Scientist: How does a small helical protein grip a surface where greasy side chains lie among charges, spread over strands and loops? The target is the head-to-tail stopper from Micrococcales, and the design is an 89-residue minibinder.

Target: MGSMRHRGGETVTLHPLIDGAEDAHGNPIEEWGPDVERKKCAIEPRVHEVDTELGRSAVIYGFNVYDTFDSPVAEKDEMTVRGVRCKVDGEIARWLNPFTGQPKGSVITLKRVDG

Starting binder: SKFEEIKKEAREVIKKMKDSLLDELRKELKKIDPKDEISRPRYFFYLDYLKDNYSDVEKKYKNVLSKEDKKWIKQEKEEIERVKKELEQ

Predicted starting complex, target first:
Amino acid sequence: MGSMRHRGGETVTLHPLIDGAEDAHGNPIEEWGPDVERKKCAIEPRVHEVDTELGRSAVIYGFNVYDTFDSPVAEKDEMTVRGVRCKVDGEIARWLNPFTGQPKGSVITLKRVDG
Amino acid sequence: SKFEEIKKEAREVIKKMKDSLLDELRKELKKIDPKDEISRPRYFFYLDYLKDNYSDVEKKYKNVLSKEDKKWIKQEKEEIERVKKELEQ
Repeated sequence: MGSMRHRGGETVTLHPLIDGAEDAHGNPIEEWGPDVERKKCAIEPRVHEVDTELGRSAVIYGFNVYDTFDSPVAEKDEMTVRGVRCKVDGEIARWLNPFTGQPKGSVITLKRVDG
Repeated sequence: SKFEEIKKEAREVIKKMKDSLLDELRKELKKIDPKDEISRPRYFFYLDYLKDNYSDVEKKYKNVLSKEDKKWIKQEKEEIERVKKELEQ
């Protein structure tokens, strides 16, 4: 029941991690469940300015995704945003109205997966 | 009475919205340049959060809110919409 709407929002893809996946020899592996689309999300790039020998440049290292309160994303999942594979960076913030308890939205902080 | 209890509760909620919610979100809003397309989604998220909170409280306490508090909520919501429309142009 997230009531906030994101005008002009974008679709992002959730990649759920399958807990406890193993190969045929019992070795732990990363296995991903079916993709889940999240429509009408607002997207905010996370940007660092870095100084290099060639001058200052802006580097996008991740995104903040604004989704509904009941977004199915978990902290061990990954997401693709604007074609960029990302992992969840920290805890997902679930926002409530502090006076009525009504669910309002979630903020999912993502970091690009290196390599 | 139950009516007087709800009326007192409404006054306390309005006070907390003015004193706590606005102060915290104003600090966050000051960190954001709303004309910067990169950070505008966060600015709109905070504005929408405020507006939705005002609407929830207005709905919950519809029958017990003072005329002054109803006017304040209406003015706050209208200002948020005005700001969003300016930035969307």

Colleague: All the structures and outcomes here are computed predictions, with no experiment behind them. Binder helix 1 meets the target's loop residue F99, helix 2 lies across its strands, and helix 3 reaches its R7. Each variant is compared with the parent sequence, the best design so far.

Scientist: What does L21M/N53H do?

Colleague: It scores far below the parent sequence. L21 in helix 1 rests against target F99, and N53 in helix 2 hydrogen-bonds to target N97. The variant has no reliable placement, and neither mutation can be blamed alone.

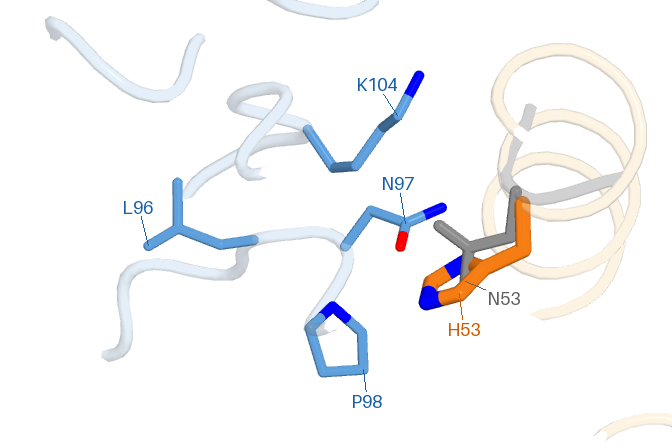
N53H near target L96, N97, P98 and K104, with the old side chain gray, the new orange and target residues blue. Only one of the repeated predictions is pictured each time, with dashes for its possible hydrogen bonds; a bond that most other predictions lack is treated as absent in the text.

Scientist: And L21G?

Colleague: It is a poorer predicted binder, with an uncertain pose. Glycine removes the side chain touching target F99, probably leaving that ring less covered.

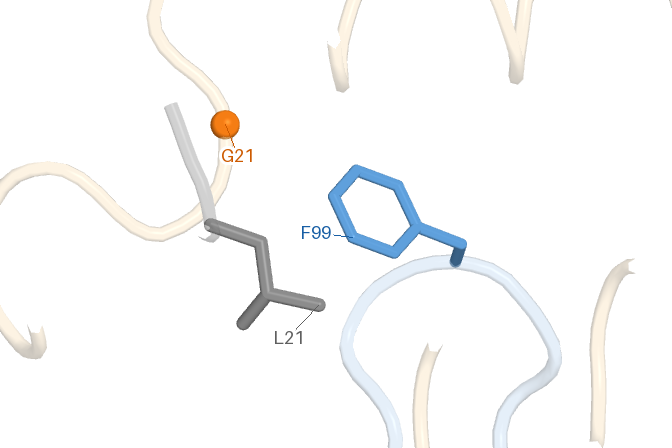
L21G beside target F99.

Scientist: What about D52E?

Colleague: The predicted effect is strongly positive, and this becomes the parent sequence. In helix 2, aspartate merely touches target K104. Glutamate, one methylene longer, forms a salt bridge with it and also meets target M4, so reach likely explains the gain.

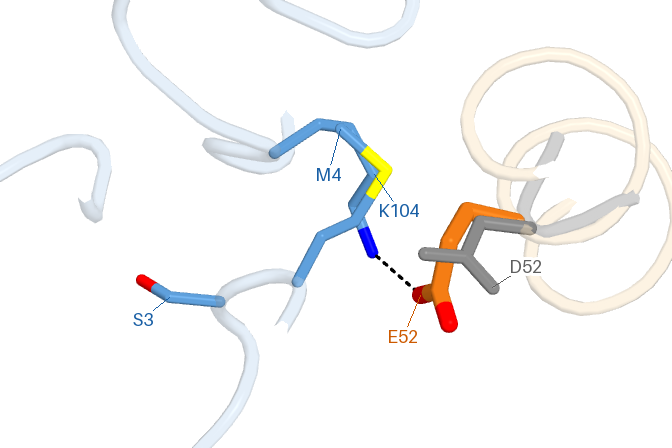
D52E with target M4 and K104.

Scientist: How does Y49M/D56H fare?

Colleague: It is far less likely to bind, by the model, which cannot place it confidently. On helix 2, Y49 contacts target M4, W95 and K104 and hydrogen-bonds to the target's L96 backbone. Binder D56 hydrogen-bonds to target N97 and pairs with target K104. Losing either network could be costly.

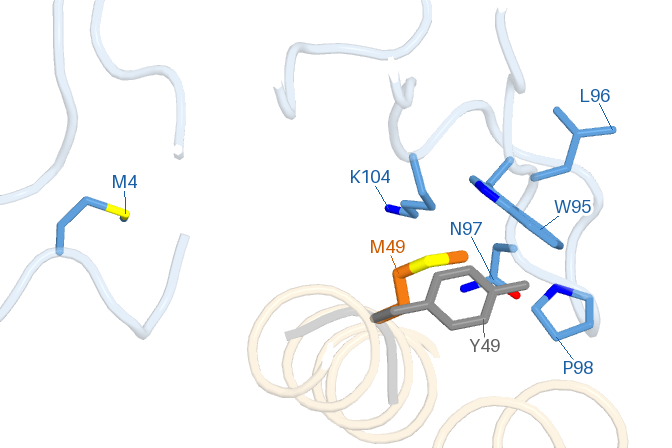
Y49M among target M4, W95, L96 and K104.

Scientist: And I38S?

Colleague: It scores far lower. This binder loop position touches target P45 before and after, and binder N53 even gains a backbone hydrogen bond to target N97. Perhaps small, polar serine buries the proline less well.

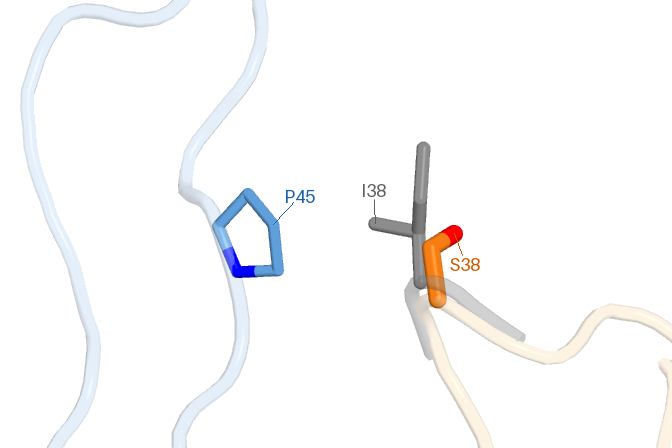
I38S beside target P45.

Scientist: What happens with S39K/V83K?

Colleague: The pair is predicted to be harmless but no improvement, so it is not kept. Position 39 in helix 2 only grazes target E44 either way, and position 83 in helix 3 makes no lasting contact. New contacts from binder L25 to target W95 and binder P41 to target Y66 bring no net gain.

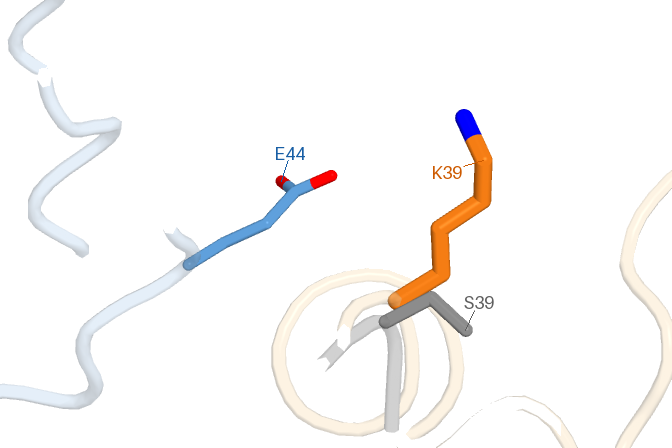
S39K near target E44.

Scientist: And D48P?

Colleague: That is predicted to be very harmful, leaving no dependable pose. D48 only brushes target M4, so the likelier cause is proline disrupting helix 2, since it lacks the backbone NH for helical hydrogen bonding.

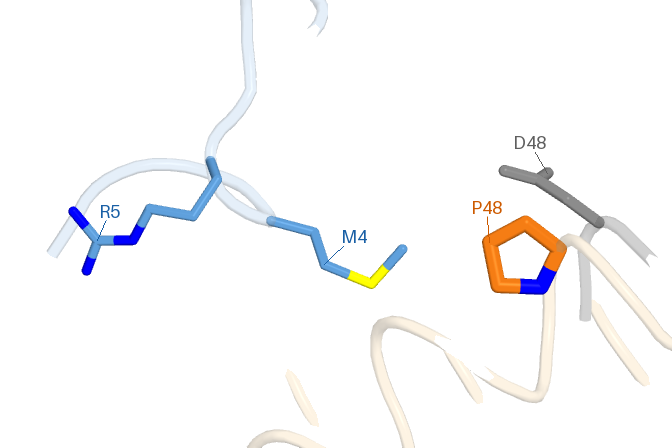
D48P near target M4 and R5.

Scientist: What of K16R/E52N?

Colleague: It scores below the parent sequence. Position 16 in helix 1 still meets target F99. N52 retains contact with target M4 and K104 but loses the salt bridge, a plausible cause, though the mutations are not separated.

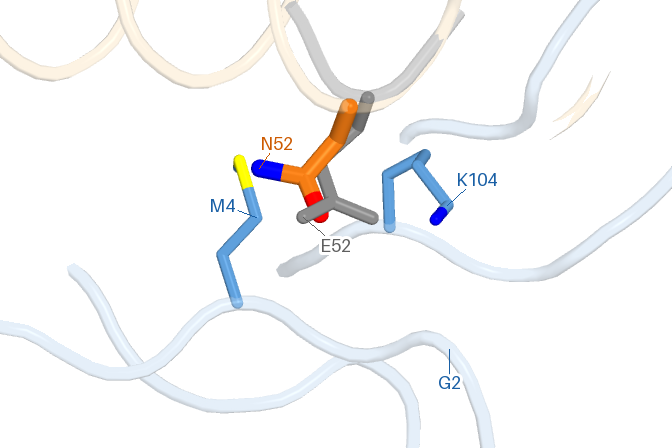
E52N with target M4 and K104.

Scientist: How about Y46L?

Colleague: The predicted effect is negative. Both side chains reach from helix 2 to target W95, so the contacts alone don't explain it. Tyrosine may fit the indole better.

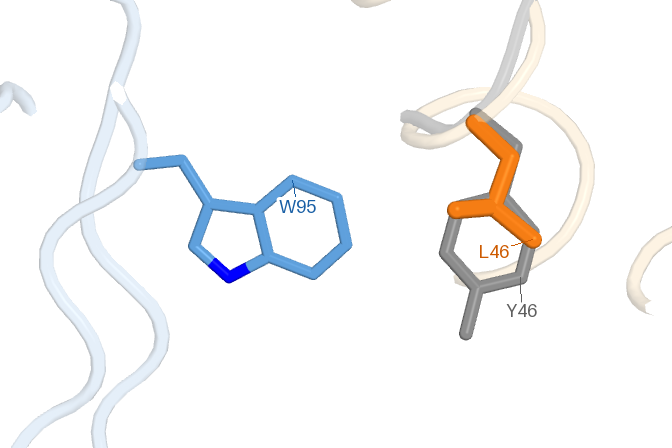
Y46L beside target W95.

Scientist: And P41M/D56N?

Colleague: It is a much poorer predicted binder, with no trustworthy placement. P41, early in helix 2, sits against target I43 and E44, where methionine might crowd. N56 lacks the charge that pairs with target K104. Either could matter.

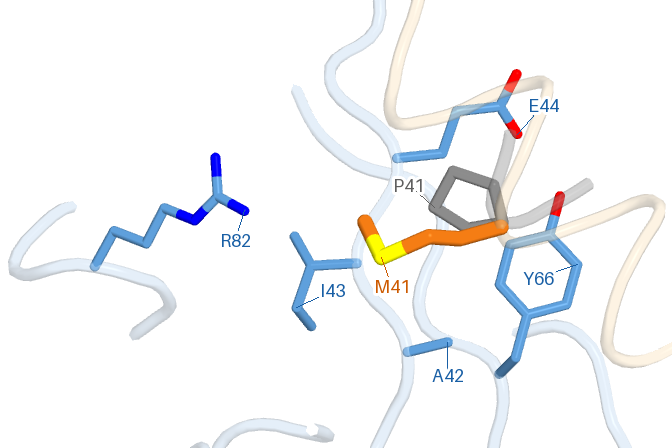
P41M laid onto the earlier pose, near target I43, E44 and Y66.

Scientist: What does F45R/D56S give?

Colleague: A strongly negative predicted effect, and an unresolved pose. F45 in helix 2 nestles among target M4, Y66, W95 and V107, a hydrophobic patch that probably suits arginine poorly. However, the binder's D56 charge disappears too.

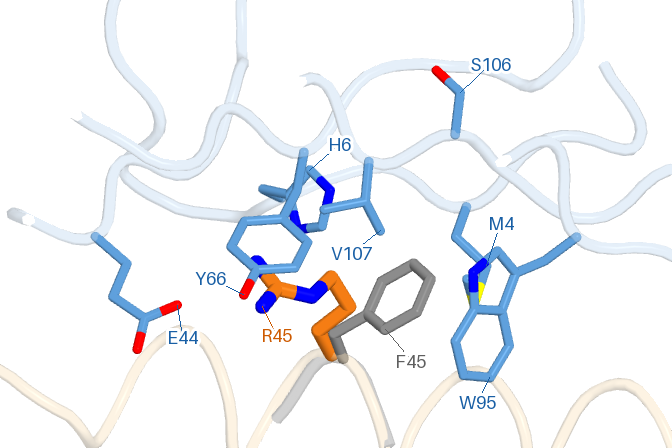
F45R laid onto the earlier pose, among target M4, Y66, W95 and V107.

Scientist: And E52W?

Colleague: It scores far below the parent sequence. Tryptophan touches target K104 but loses the salt bridge and the contact with target M4. Binder E88 also loses its bridge to target R7. Bulk apparently cannot replace charge here.

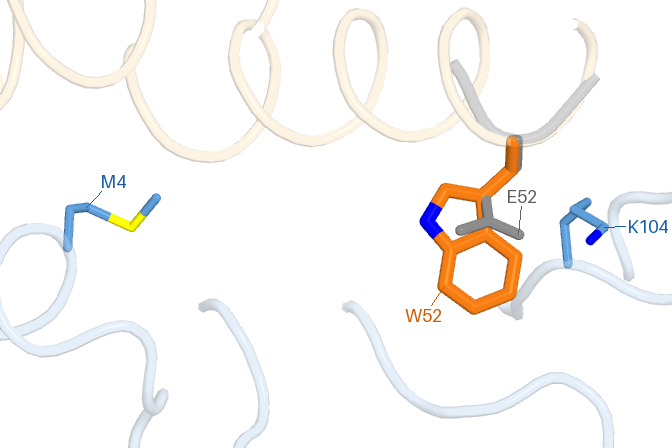
E52W with target M4 and K104.

Scientist: What about D56E/E88N?

Colleague: By the model, binding is much less likely, and the pose is uncertain. E56 keeps the charge but may be too long for the site formed by target N97, Q102 and K104. Meanwhile, helix 3 loses the acid paired with target R7, so the cause is ambiguous.

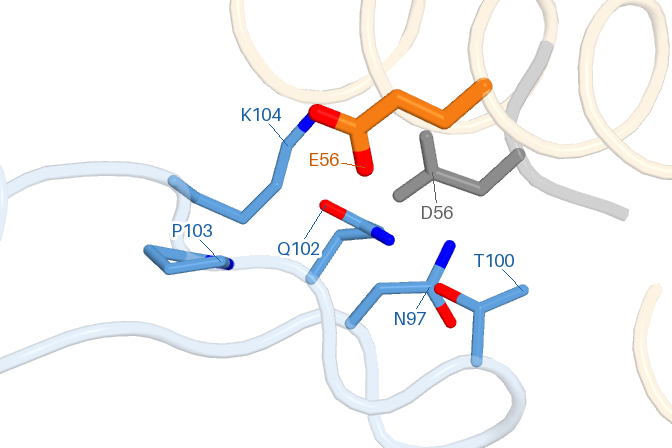
D56E near target N97, Q102 and K104.

Scientist: And D56Q alone?

Colleague: It is predicted to be very harmful, with no confident docking. Glutamine can hydrogen-bond, but it is longer and cannot form the salt bridge to target K104. This single mutation suggests that aspartate's charge, length or both matter.

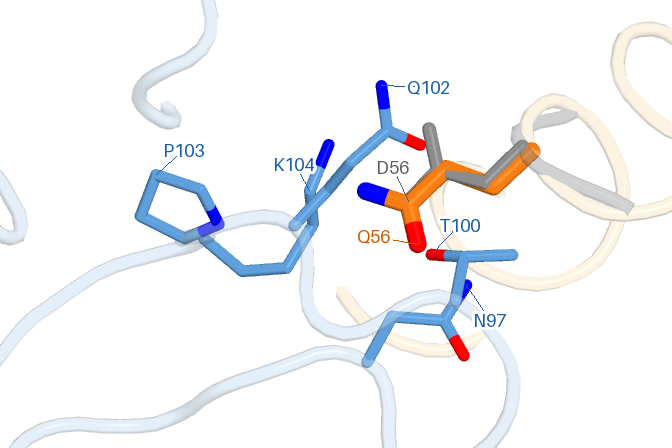
D56Q laid onto the earlier pose, near target N97, Q102 and K104.

Scientist: How does Y46F do?

Colleague: It scores far lower and cannot be placed reliably. Only the hydroxyl is removed from the ring that meets target W95. That group has no evident hydrogen bond to the target, so the contacts leave this unexplained.

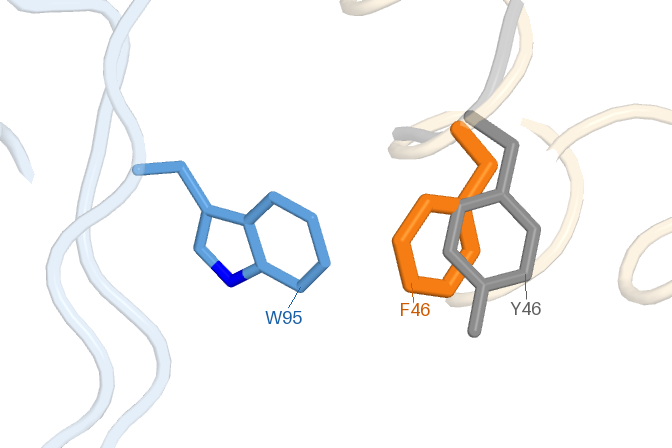
Y46F beside target W95.

Scientist: And L21S?

Colleague: It is a far poorer predicted binder, without a settled pose. Like glycine, serine presumably cannot supply leucine's hydrophobic cover for target F99.

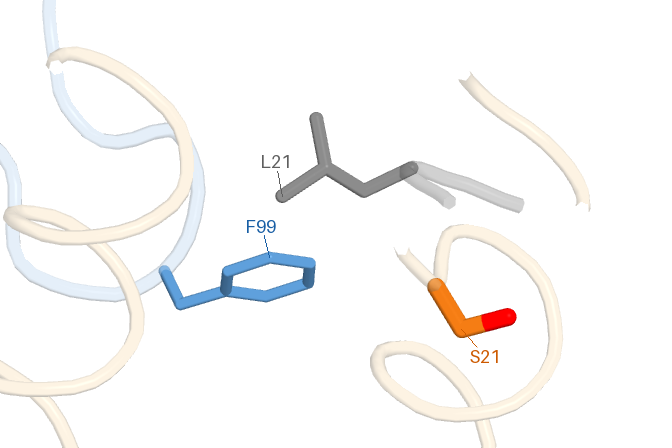
L21S laid onto the earlier pose, beside target F99.

Scientist: What happens with V13T/K84I?

Colleague: It scores above the parent sequence and replaces it. Position 13 in helix 1 still touches target F99. In helix 3, I84 leans on target R7, whereas lysine has no stable contact. Binder F44 now meets that arginine too, binder D48 forms a salt bridge with it, and binder F45 reaches target H6. Removing a positive charge may help accommodate the arginine, but neither mutation is tested alone.

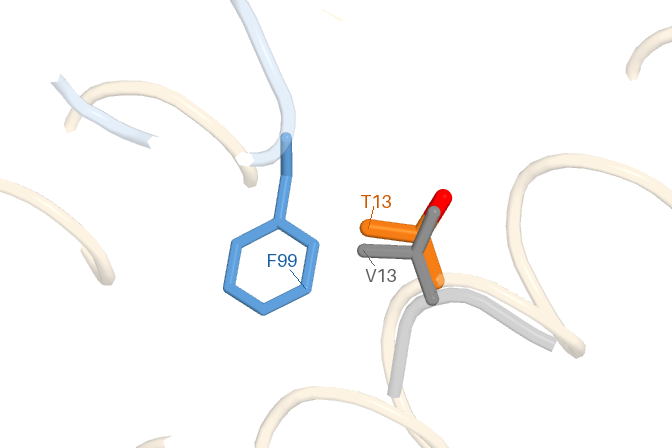
V13T beside target F99.

Scientist: And L29I/Y46L?

Colleague: The predicted effect is strongly negative. Position 29 in helix 1 makes no persistent target contact either way, and L46 still meets target W95. Y46L is unfavorable alone in the earlier background, but the contacts don't explain this larger drop.

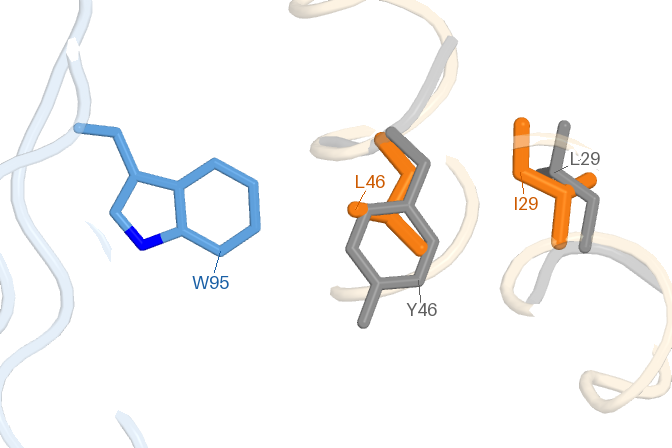
Y46L and L29I with target W95.

Scientist: Which design comes out best?

Colleague: The one carrying V13T/D52E/K84I, which scores far above the start and has a confidently predicted interface.

Final binder: SKFEEIKKEARETIKKMKDSLLDELRKELKKIDPKDEISRPRYFFYLDYLKENYSDVEKKYKNVLSKEDKKWIKQEKEEIERVIKELEQ

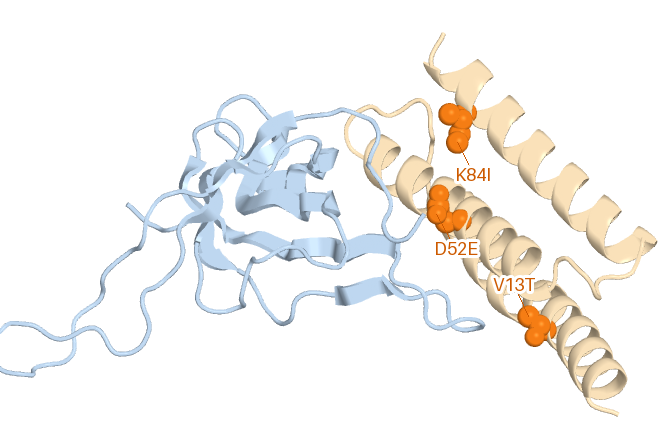
The final complex, with the target pale blue, the binder pale orange and the V13T/D52E/K84I side chains as orange spheres.

Scientist: So what does this target want from a binder?

Colleague: The predictions favor an aromatic center on helix 2: F45 in the target's hydrophobic patch, tyrosine at 46 against target W95, and Y49 bonded to the target's L96 backbone. They also favor hydrophobic cover on either side, with L21 on target F99 and I38 on target P45.

Around that center, they favor acids of suitable length, E52 and D56, facing target K104. In the best design, target R7 is enclosed by binder F44 and I84 and paired with binder D48 and E88. The predictions argue against neutralizing the acids at 52 and 56, shrinking the side chains at 21 and 38, replacing Y46 even with phenylalanine, or putting proline in the middle of helix 2.